Engineer: I have two sequences to work from, each numbered sequentially along its own chain. The target is a cAMP-binding protein from an unclassified Cyanobium, possibly one domain of it: MRMLSHNGSIQEFEPGAAIFRAGEQGDCMYGVLEGNVRLAWADGSEAEQLGAGRCFGQGALVQPDHRRYGTATATEPTKLIVMRREGMLFAIEQLPMFALQLLESTERRLQHLRELVA
The binder is a nanobody, and this is the first incumbent: QVQLQESGGGLVQAGGSLRLSCAASGRTISNYLMGWFRQAPGKEREFVATISKSGGSTYYTDSVKGRFTISRDNAKNTVYLQMNSLKPDDTAVYYCAAQTVRGGFFLYREAYGYWGQGTQVTVSS

A model of the two together, with the target as the first chain:
């Protein structure tokens, strides 16, 4: 895993760098500012591709075991904003459109799973 | 429609304190989430702290947590940043900003549409 820089709340990744791997403990979520992130399930199958404006990794902040259930990889030069649980909660409380974005993302992933098993 | 002006910067020795003020005019800031950012030479402007409209909730970047306190006085249309236990790494131009984009990326400069001109803080060792 190679992170190019860590500037306060911003992290940068080279193409191919893992942001996190399935099974790891997580203490933050991410928003994509630039670039693209590939999410994969634990078995390696693709769950989603995420471009600028999209968020991921919130599962580790809401699930009791704080584990990453998938692997996130930068597929191009990628800049991410990093939020710990406190930041996520502040955003939900003060910026309700953020909460809607998280719900929309979850619904999209559920729809994708339904189509794969249909 | 909101003009922001920072003051209170200066030169201070490591371990010292400064209090920045951000005076707003044109409109009351009571309806805006307000923040402080900073920019060291050759680096991108980075998030420092934010405060809710009412002042009831705050959030800080990790490097300043426990040392800096953001506050606001809506009656005076002013936001403050109390900076204690200053370190040379805190040297930067500090900017006050008002959030205009409701997107959840409140840690990123693109969420803010109104900016002050900045005030220089220099911490010597």
């Amino acid at each position: 895993m190679r992170m190019l820089s860590h500037n306060g709340s911003i992290q940068e990744f080279e193409p191919g760098a893992a942001i996190f791997r399935a099974g790891e403990q997580g203490d933050c979520m991410y928003g994509v500012l630039e670039g693209n992130v590939r999410l994969a399930w634990a078995d390696g199958s693709e769950a989603e591709q995420l471009g600028a404006g999209r968020c991921f990794g919130q599962g580790a902040l809401v699930q009791p075991d704080h584990r990453r259930y998938g692997t996130a990889t930068a597929t191009e030069p990628t800049k991410l904003i990093v939020m710990r649980r406190e930041g996520m909660l502040f955003a939900i409380e003060q910026l309700p459109m953020f909460a809607l974005q998280l719900l929309e993302s979850t619904e999209r992933r559920l729809q994708h799973l339904r189509e794969l098993v249909a | 429609q909101v003009q922001l002006q920072e003051s209170g910067g200066g030169l201070v020795q490591a371990g010292g304190s400064l209090r920045l003020s951000c005076a707003a005019s044109g409109r009351t800031i009571s309806n805006y989430l307000m923040g402080w950012f900073r920019q060291a030479p050759g680096k991108e402007r980075e998030f420092v702290a934010t405060i809710s409209k009412s002042g009831g909730s705050t959030y800080y970047t990790d490097s300043v947590k426990g040392r800096f306190t953001i506050s606001r006085d809506n009656a005076k249309n002013t936001v403050y940043l109390q900076m204690n236990s200053l370190k040379p790494d805190d040297t930067a131009v500090y900017y006050c900003a008002a959030q205009t984009v409701r997107g959840g990326f409140f840690l990123y400069r693109e969420a803010y549409g109104y900016w002050g001109q900045g005030t220089q803080v220099t911490v010597s060792s």
How does it sit?

Analyst: Everything I describe, poses and outcomes alike, is computed; nothing has been measured at the bench. In the model, CDR2 and CDR3 cover a greasy patch on the target. Binder Tyr59, Thr50 and Ser57 meet target Phe90, and Ser52 meets Gln94. Phe105 reaches Gly31, Leu33, Gly53, Cys55 and Ile81, while Phe106 covers Met83, Gly87, Phe90, Ala91 and Leu95. At the rim, binder Asp62 pairs with target Arg84, and Lys65 with Glu86.

Engineer: The first trial is T58I with Y59K, in CDR2. Thr58 only grazes target Phe90; Tyr59 lies against Glu86, Gly87 and Phe90. Can you tell me whether the pair improves or worsens predicted binding?

Analyst: It worsens it, by a large predicted margin, so the incumbent stays. The model finds no placement it trusts, leaving no new contacts to read. One inference is that lysine gives up the aromatic ring tyrosine holds against Phe90, but Ile58 may share the blame.

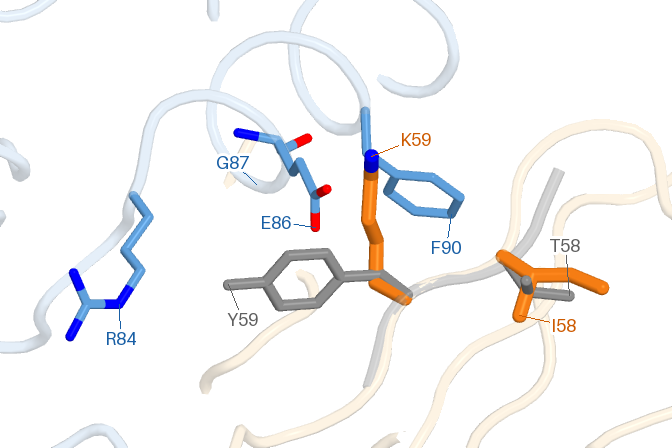
Y59K and T58I laid onto the earlier design's pose, with old side chains gray, new ones orange, and target Arg84, Glu86, Gly87 and Phe90 blue. Dashes in these pictures mark polar contacts in a single prediction; only those that persist from model to model count as bonds in the text.

Engineer: Next, I51F, S52R and Y59W, all in CDR2. Ile51 just reaches Phe90, Ser52 sits on Gln94, and Tyr59 is as before. How would you characterise the impact on the modelled bound state?

Analyst: It is strongly destabilised in the prediction, and the incumbent stays. Again there is no trustworthy pose. Tryptophan keeps an aromatic ring at 59, so a missing ring can't be the reason here. All three side chains grow at once, and I infer that this may be too much bulk for the site.

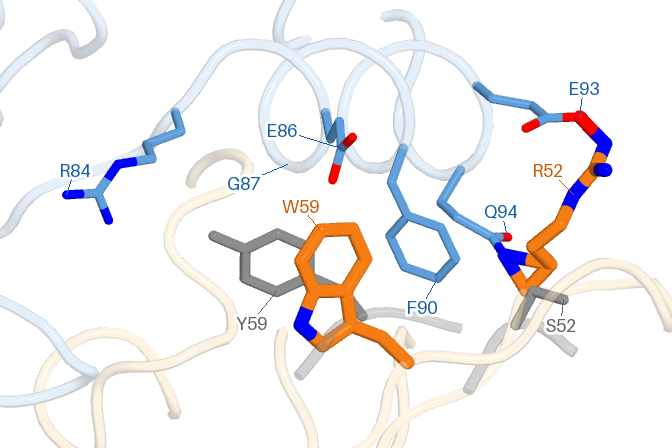
Y59W and S52R near target Arg84, Glu86, Gly87, Phe90, Glu93 and Gln94.

Engineer: Now S57W and Y59L. Ser57 touches Phe90, and Tyr59 still holds Glu86, Gly87 and Phe90. Is predicted binding lost?

Analyst: Yes, it declines sharply in the prediction, so the incumbent stays. No reliable pose emerges. Leucine lacks tyrosine's ring and hydroxyl, and tryptophan is far larger than serine; either could plausibly hurt, and the trial can't separate them.

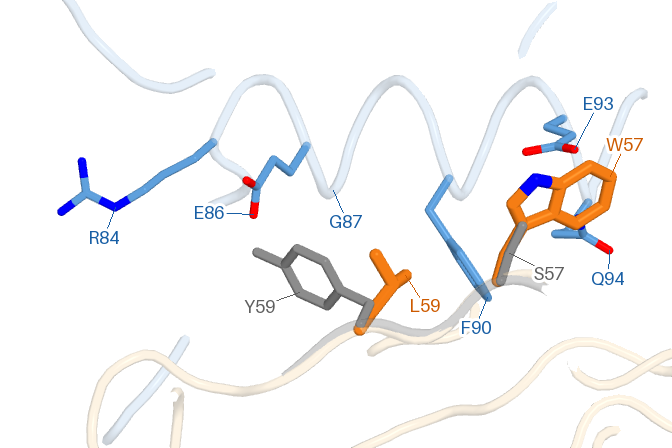
Y59L and S57W laid onto the earlier design's pose, near target Arg84, Glu86, Gly87, Phe90, Glu93 and Gln94.

Engineer: Quick question: do T58A in CDR2 and Q99L in CDR3 make the binder bind better in the prediction? Thr58 grazes Phe90, and Gln99 rests on Leu95.

Analyst: Yes, predicted binding goes up, and this design becomes the incumbent. Ala58 still grazes Phe90 and Leu99 still meets Leu95. Binder Leu33 now also reaches Gln94 and Leu95, though Tyr108 lets go of Ile10. Leucine probably suits a greasy neighbour better than polar glutamine does, but the two changes came together.

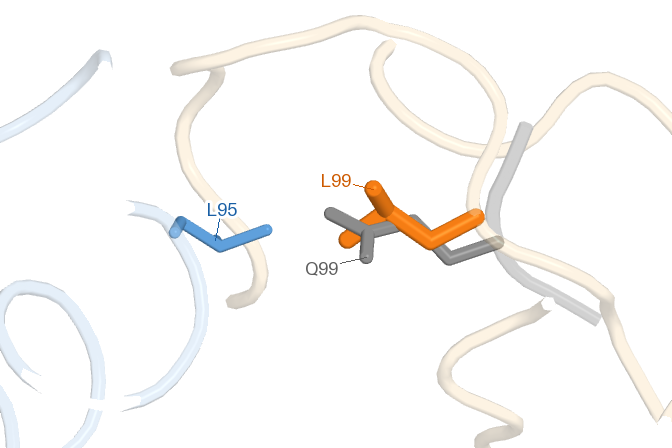
Q99L beside target Leu95.

Engineer: The next trial is G103I and F106I, both in CDR3. Gly103 lightly touches Met97, Phe98 and Gln101; Phe106 covers Met83, Gly87, Phe90, Ala91 and Leu95. I'd be obliged if you could tell me whether predicted affinity improves.

Analyst: No, predicted affinity drops, and the incumbent stays. Ile106 keeps Phe90, Ala91 and Leu95 but loses Met83 and Gly87. Ile103 settles on Met97 and Gln101, the backbone of binder Gly104 hydrogen-bonds to Gln101, and Phe105 adds Met29 and Tyr30. With contacts both won and lost, they don't explain the drop.

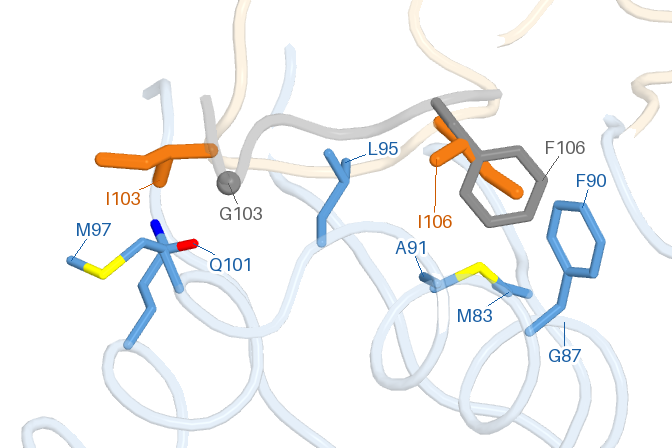
F106I and G103I near target Met83, Gly87, Phe90, Ala91, Leu95, Met97 and Gln101.

Engineer: Then S52T in CDR2 with Y108A in CDR3. Ser52 touches Gln94, and Tyr108 touches Leu33 of the target. Is predicted binding preserved, improved or reduced?

Analyst: Reduced, according to the prediction; the incumbent stays. Thr52 reaches Phe90 as well as Gln94, but Ala108 only skims Leu33 and Ile81. Binder Leu33 loses Gln94 and Ser57 loses Phe90, while Arg102 gains Met97. Alanine is likely too small to fill tyrosine's place.

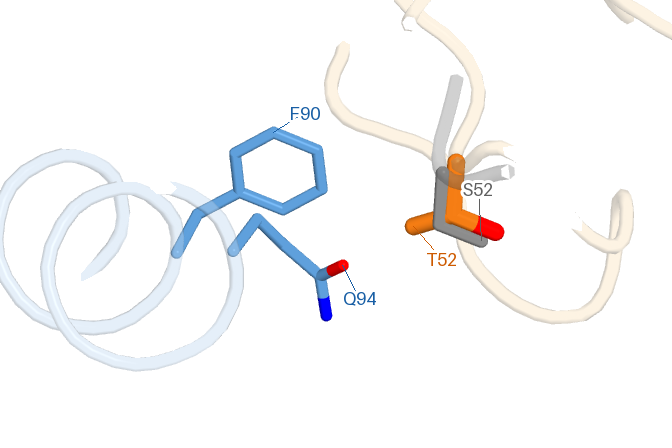
S52T near target Phe90 and Gln94.

Engineer: Here is a trial with L33M in CDR1 plus G103E and Y108W in CDR3. Binder Leu33 meets Phe90, Gln94 and Leu95, Gly103 lightly touches Met97, Phe98 and Gln101, and Tyr108 meets target Leu33. Does predicted binding get better or worse?

Analyst: Neither; it looks neutral in the prediction, so the incumbent stays. Met33 keeps all of Leu33's contacts, Glu103 rests on Met97, and Trp108 adds Gly31 and Gly53. Ser52 loses Gln94. The likely reason is similarity: 33 stays greasy and 108 stays aromatic.

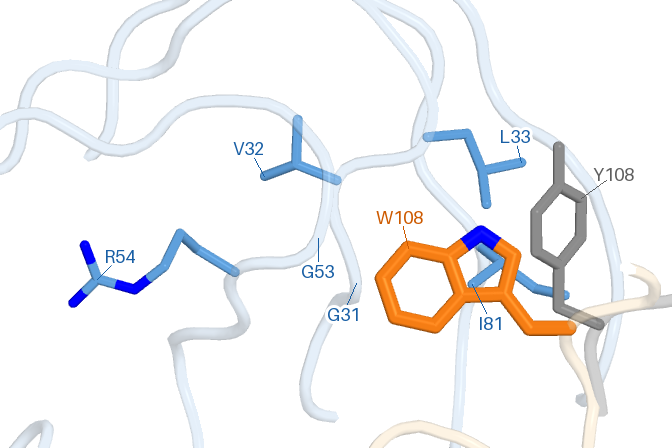
Y108W near target Gly31, Val32, Leu33, Gly53, Arg54 and Ile81.

Engineer: Next come A58M and G103H. Ala58 grazes Phe90, and Gly103 has its light contacts with Met97, Phe98 and Gln101. What is the effect on the modelled bound state?

Analyst: It is essentially unaltered in the prediction, and the incumbent stays. Met58 still only grazes Phe90, and His103 rests on Gln101. Arg102 gains Met97; Phe105 trades Phe98 for Gly53. These small exchanges may simply cancel.

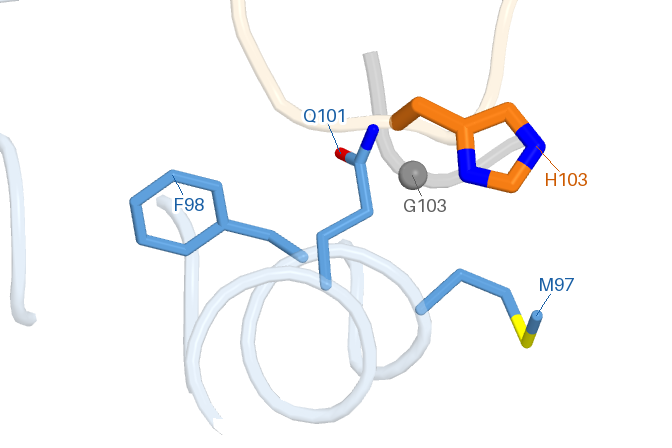
G103H near target Met97, Phe98 and Gln101.

Engineer: Now three CDR3 changes: L99Q, R102F and G103F. Leu99 sits on Leu95, Arg102 brushes Met97 and Gln101, and Gly103 brushes those two and Phe98. Is predicted binding lost?

Analyst: Yes, there is a large predicted decline, and the incumbent stays. The model has no pose it trusts. The starting design carried Gln99 and still gave a readable pose, so I infer that the two bulky phenylalanines are likelier culprits, though this trial doesn't isolate them.

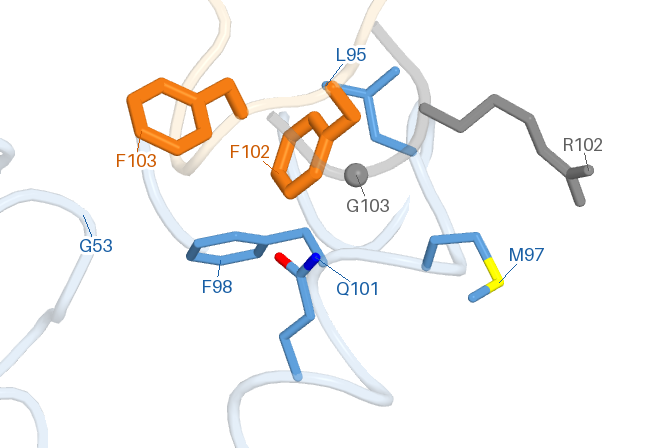
G103F and R102F laid onto the earlier design's pose, near target Gly53, Leu95, Met97, Phe98 and Gln101.

Engineer: Quick one: do L107M and E110G, also in CDR3, make for better predicted binding? Leu107 lies on Ile81 and Met83; Glu110 has no steady target contact.

Analyst: Yes, predicted binding goes up, and this is the new incumbent. Met107 keeps Ile81 and Met83, Gly110 still touches nothing steadily, and Arg102 gains Met97. Methionine suits those greasy neighbours, but so did leucine, so the contacts explain little of the gain.

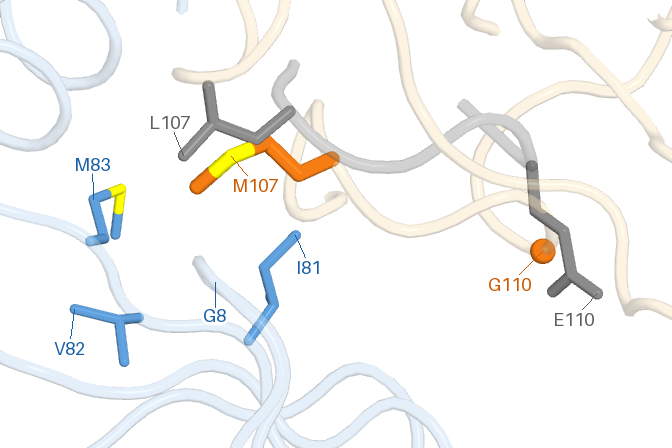
L107M and E110G, with target Gly8, Ile81, Val82 and Met83.

Engineer: The next trial is F105I with F106Y. Phe105 fills a spot among Gly31, Cys55, Ile81, Met83 and Phe98; Phe106 covers Met83, Gly87, Phe90, Ala91 and Leu95. Does predicted affinity improve?

Analyst: No, it drops in the prediction, and the incumbent stays. Ile105 keeps only Gly31 and Ile81. Tyr106 loses Met83, though its side chain hydrogen-bonds to the backbone of Gly87. I infer that the smaller, non-aromatic isoleucine fills the 105 site poorly, and the new bond doesn't make up for it.

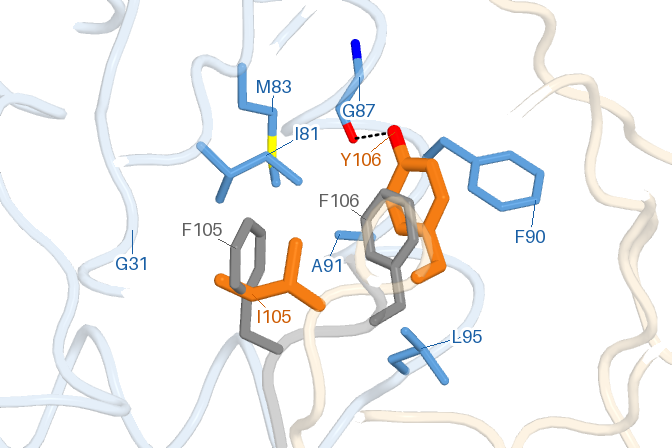
F106Y and F105I near target Gly31, Ile81, Met83, Gly87, Phe90, Ala91 and Leu95.

Engineer: Then F105L, M107L and Y108F together. Phe105 has the contacts just described, Met107 holds Ile81 and Met83, and Tyr108 touches Leu33, Ala52 and Gly53 of the target. Is predicted binding preserved, improved or reduced?

Analyst: Reduced in the prediction, so the incumbent stays. Leu105 keeps just Met83 and Phe98. Leu107 holds its ground, and Phe108 spreads over Gly31, Leu33, Gly53, Cys55 and Ile81. Tyr59 gains a hydrogen bond to Asn7, and Glu44 meets Lys79. Losing the ring at 105 is a plausible cause, but not an isolated one.

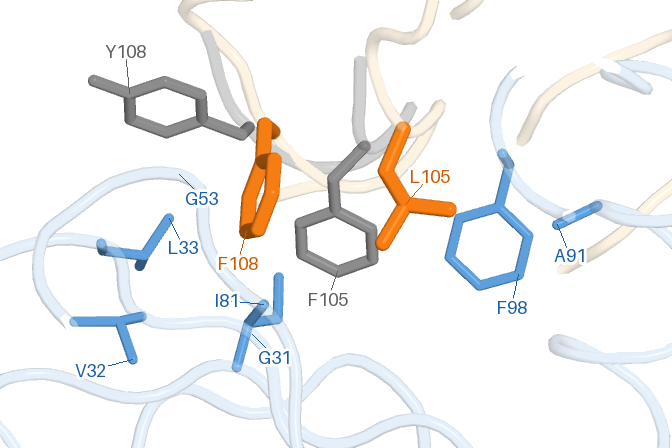
F105L and Y108F near target Gly31, Val32, Leu33, Gly53, Ile81, Ala91 and Phe98.

Engineer: Now V101K, G103T and F106V in CDR3. Val101 has no steady contact, Gly103 brushes Met97, Phe98 and Gln101, and Phe106 has its broad cover from Met83 to Leu95. Does this improve or worsen predicted binding?

Analyst: It improves it in the prediction, and the design becomes the incumbent. Yet Val106 touches only Phe90, Thr103 grazes Leu95, and Lys101 has no steady contact. Tyr59 gains a hydrogen bond to Asn7 and Phe105 gains Met29, while Arg102 loses Met97 and Asp62 comes near like-charged Glu86. The contacts don't account for the gain.

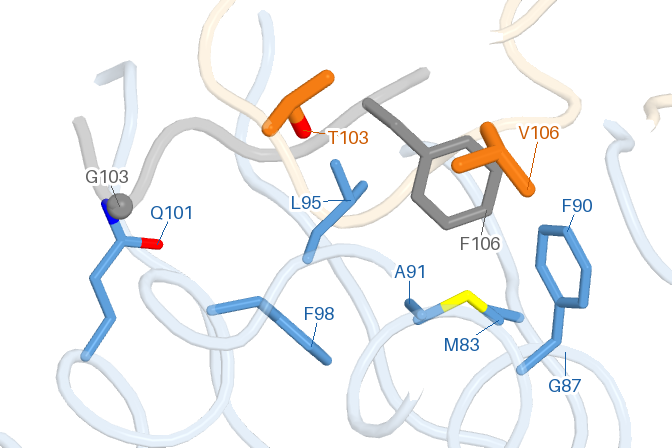
F106V and G103T near target Met83, Gly87, Phe90, Ala91, Leu95, Phe98 and Gln101.

Engineer: Back to CDR2 with S57I and Y59S. Ser57 grazes Phe90, Glu93 and Gln94; Tyr59 bonds to Asn7 and lies on Glu86, Gly87 and Phe90. How does the modelled bound state respond?

Analyst: It is strongly destabilised in the prediction, and the incumbent stays. Ile57 rests on Phe90 and Gln94, but Ser59 keeps only Phe90. Phe105 also loses Met29, and Asp62 is no longer close to Glu86. Serine is probably too small to stand in for tyrosine, though Ile57 changed alongside it.

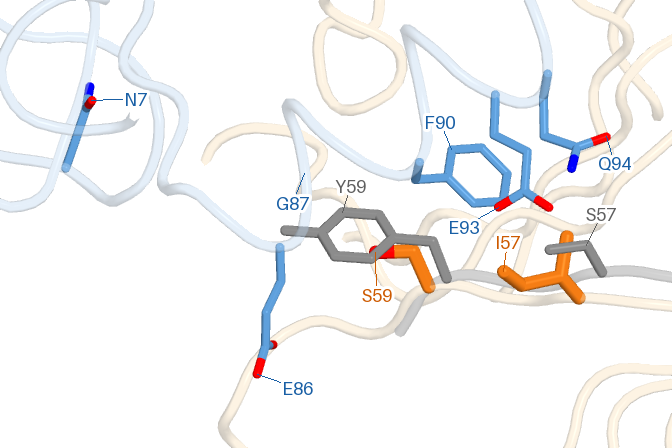
Y59S and S57I near target Asn7, Glu86, Gly87, Phe90, Glu93 and Gln94.

Engineer: Next, L33V and F105L. Binder Leu33 touches Phe90 and Leu95; Phe105 touches Met29, Tyr30, Gly31, Cys55, Ile81 and Met83. Is predicted binding lost?

Analyst: Yes, it falls a long way in the prediction, so the incumbent stays. Leu105 keeps only Ile81, and Val33 swaps Leu95 for Gln94. Tyr59 loses its bond to Asn7. New hydrogen bonds, from the backbone of binder Lys53 to Gln94 and from Ser57 to Glu93, don't rescue it. Both changes shrink a greasy side chain, which likely leaves the patch less well filled.

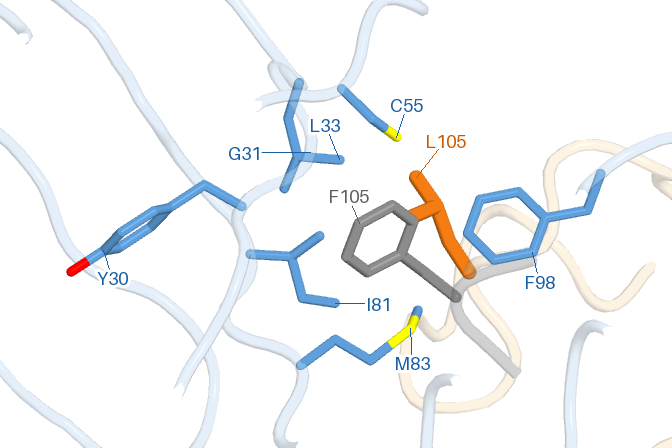
F105L near target Tyr30, Gly31, Leu33, Cys55, Ile81, Met83 and Phe98.

Engineer: And T103F with V106F? Thr103 grazes Leu95, and Val106 sits on Phe90. Does the binder do better in the prediction?

Analyst: No, it is predicted to bind worse, and the incumbent stays. Phe106 regains Met83, Gly87, Phe90 and Ala91, and Phe103 rests on Gln101, but the whole pose shifts. Tyr59 loses Asn7 and Phe105 loses Met29. Phe106 served earlier incumbents, so bulk at 103 is a reasonable suspect, not a proven one.

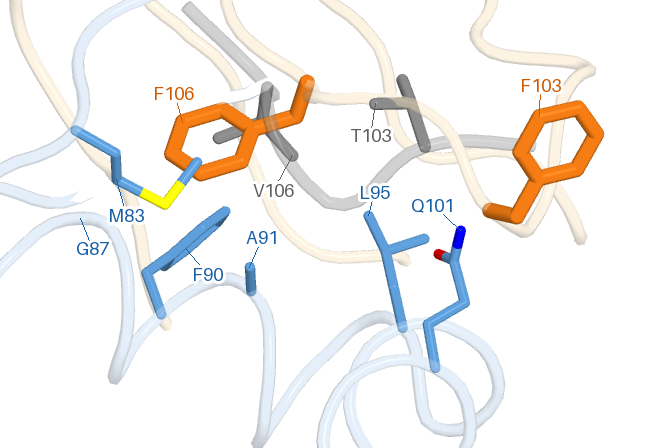
V106F and T103F near target Met83, Gly87, Phe90, Ala91, Leu95 and Gln101.

Engineer: So which design stands at the end?

Analyst: The one that took in V101K, G103T and F106V, on top of T58A, Q99L, L107M and E110G. It is predicted to be far better than the start, with a confidently modelled interface: QVQLQESGGGLVQAGGSLRLSCAASGRTISNYLMGWFRQAPGKEREFVATISKSGGSAYYTDSVKGRFTISRDNAKNTVYLQMNSLKPDDTAVYYCAALTKRTGFVMYRGAYGYWGQGTQVTVSS

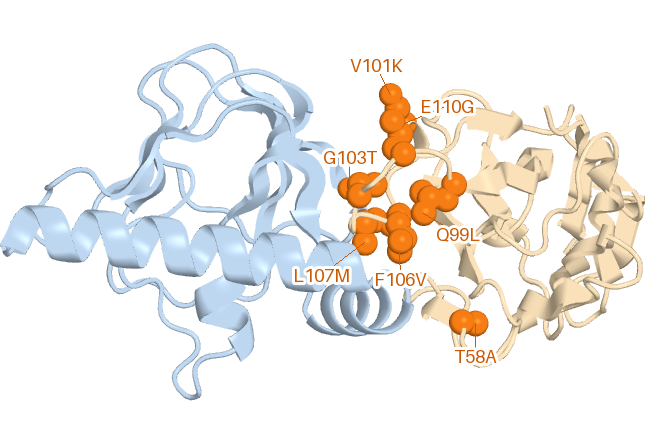
The whole final complex, with the target pale blue, the binder pale orange, and the side chains that differ from the start as orange spheres.

Engineer: What does this target want from a binder?

Analyst: The predictions favor tyrosine at 59, against Glu86, Gly87 and Phe90. Lysine, tryptophan, leucine and serine there all came with large predicted losses, though always alongside other changes. They also favor phenylalanine at 105, among Gly31, Cys55, Ile81 and Met83; isoleucine and leucine both appeared only in losing trials, again in company.

Around these, keep greasy side chains at 33, 99 and 107. At 33, methionine looked neutral, while valine appeared in a heavy loss. At 108, keep a large aromatic: tryptophan was tolerated and alanine was not, while phenylalanine's loss is clouded by its partners. Position 106 is less clear, since valine arrived with a gain but isoleucine and tyrosine with losses.

Avoid bulky greasy residues at 103, where isoleucine and phenylalanine appeared only in losing trials; threonine came with a gain, and glutamate and histidine looked neutral. Keep serine at 52 and 57, as every replacement tried sat in a losing trial. Finally, leave Asp62 and Lys65 to pair with Arg84 and Glu86: opposite charges suit that rim, though neither position was tested.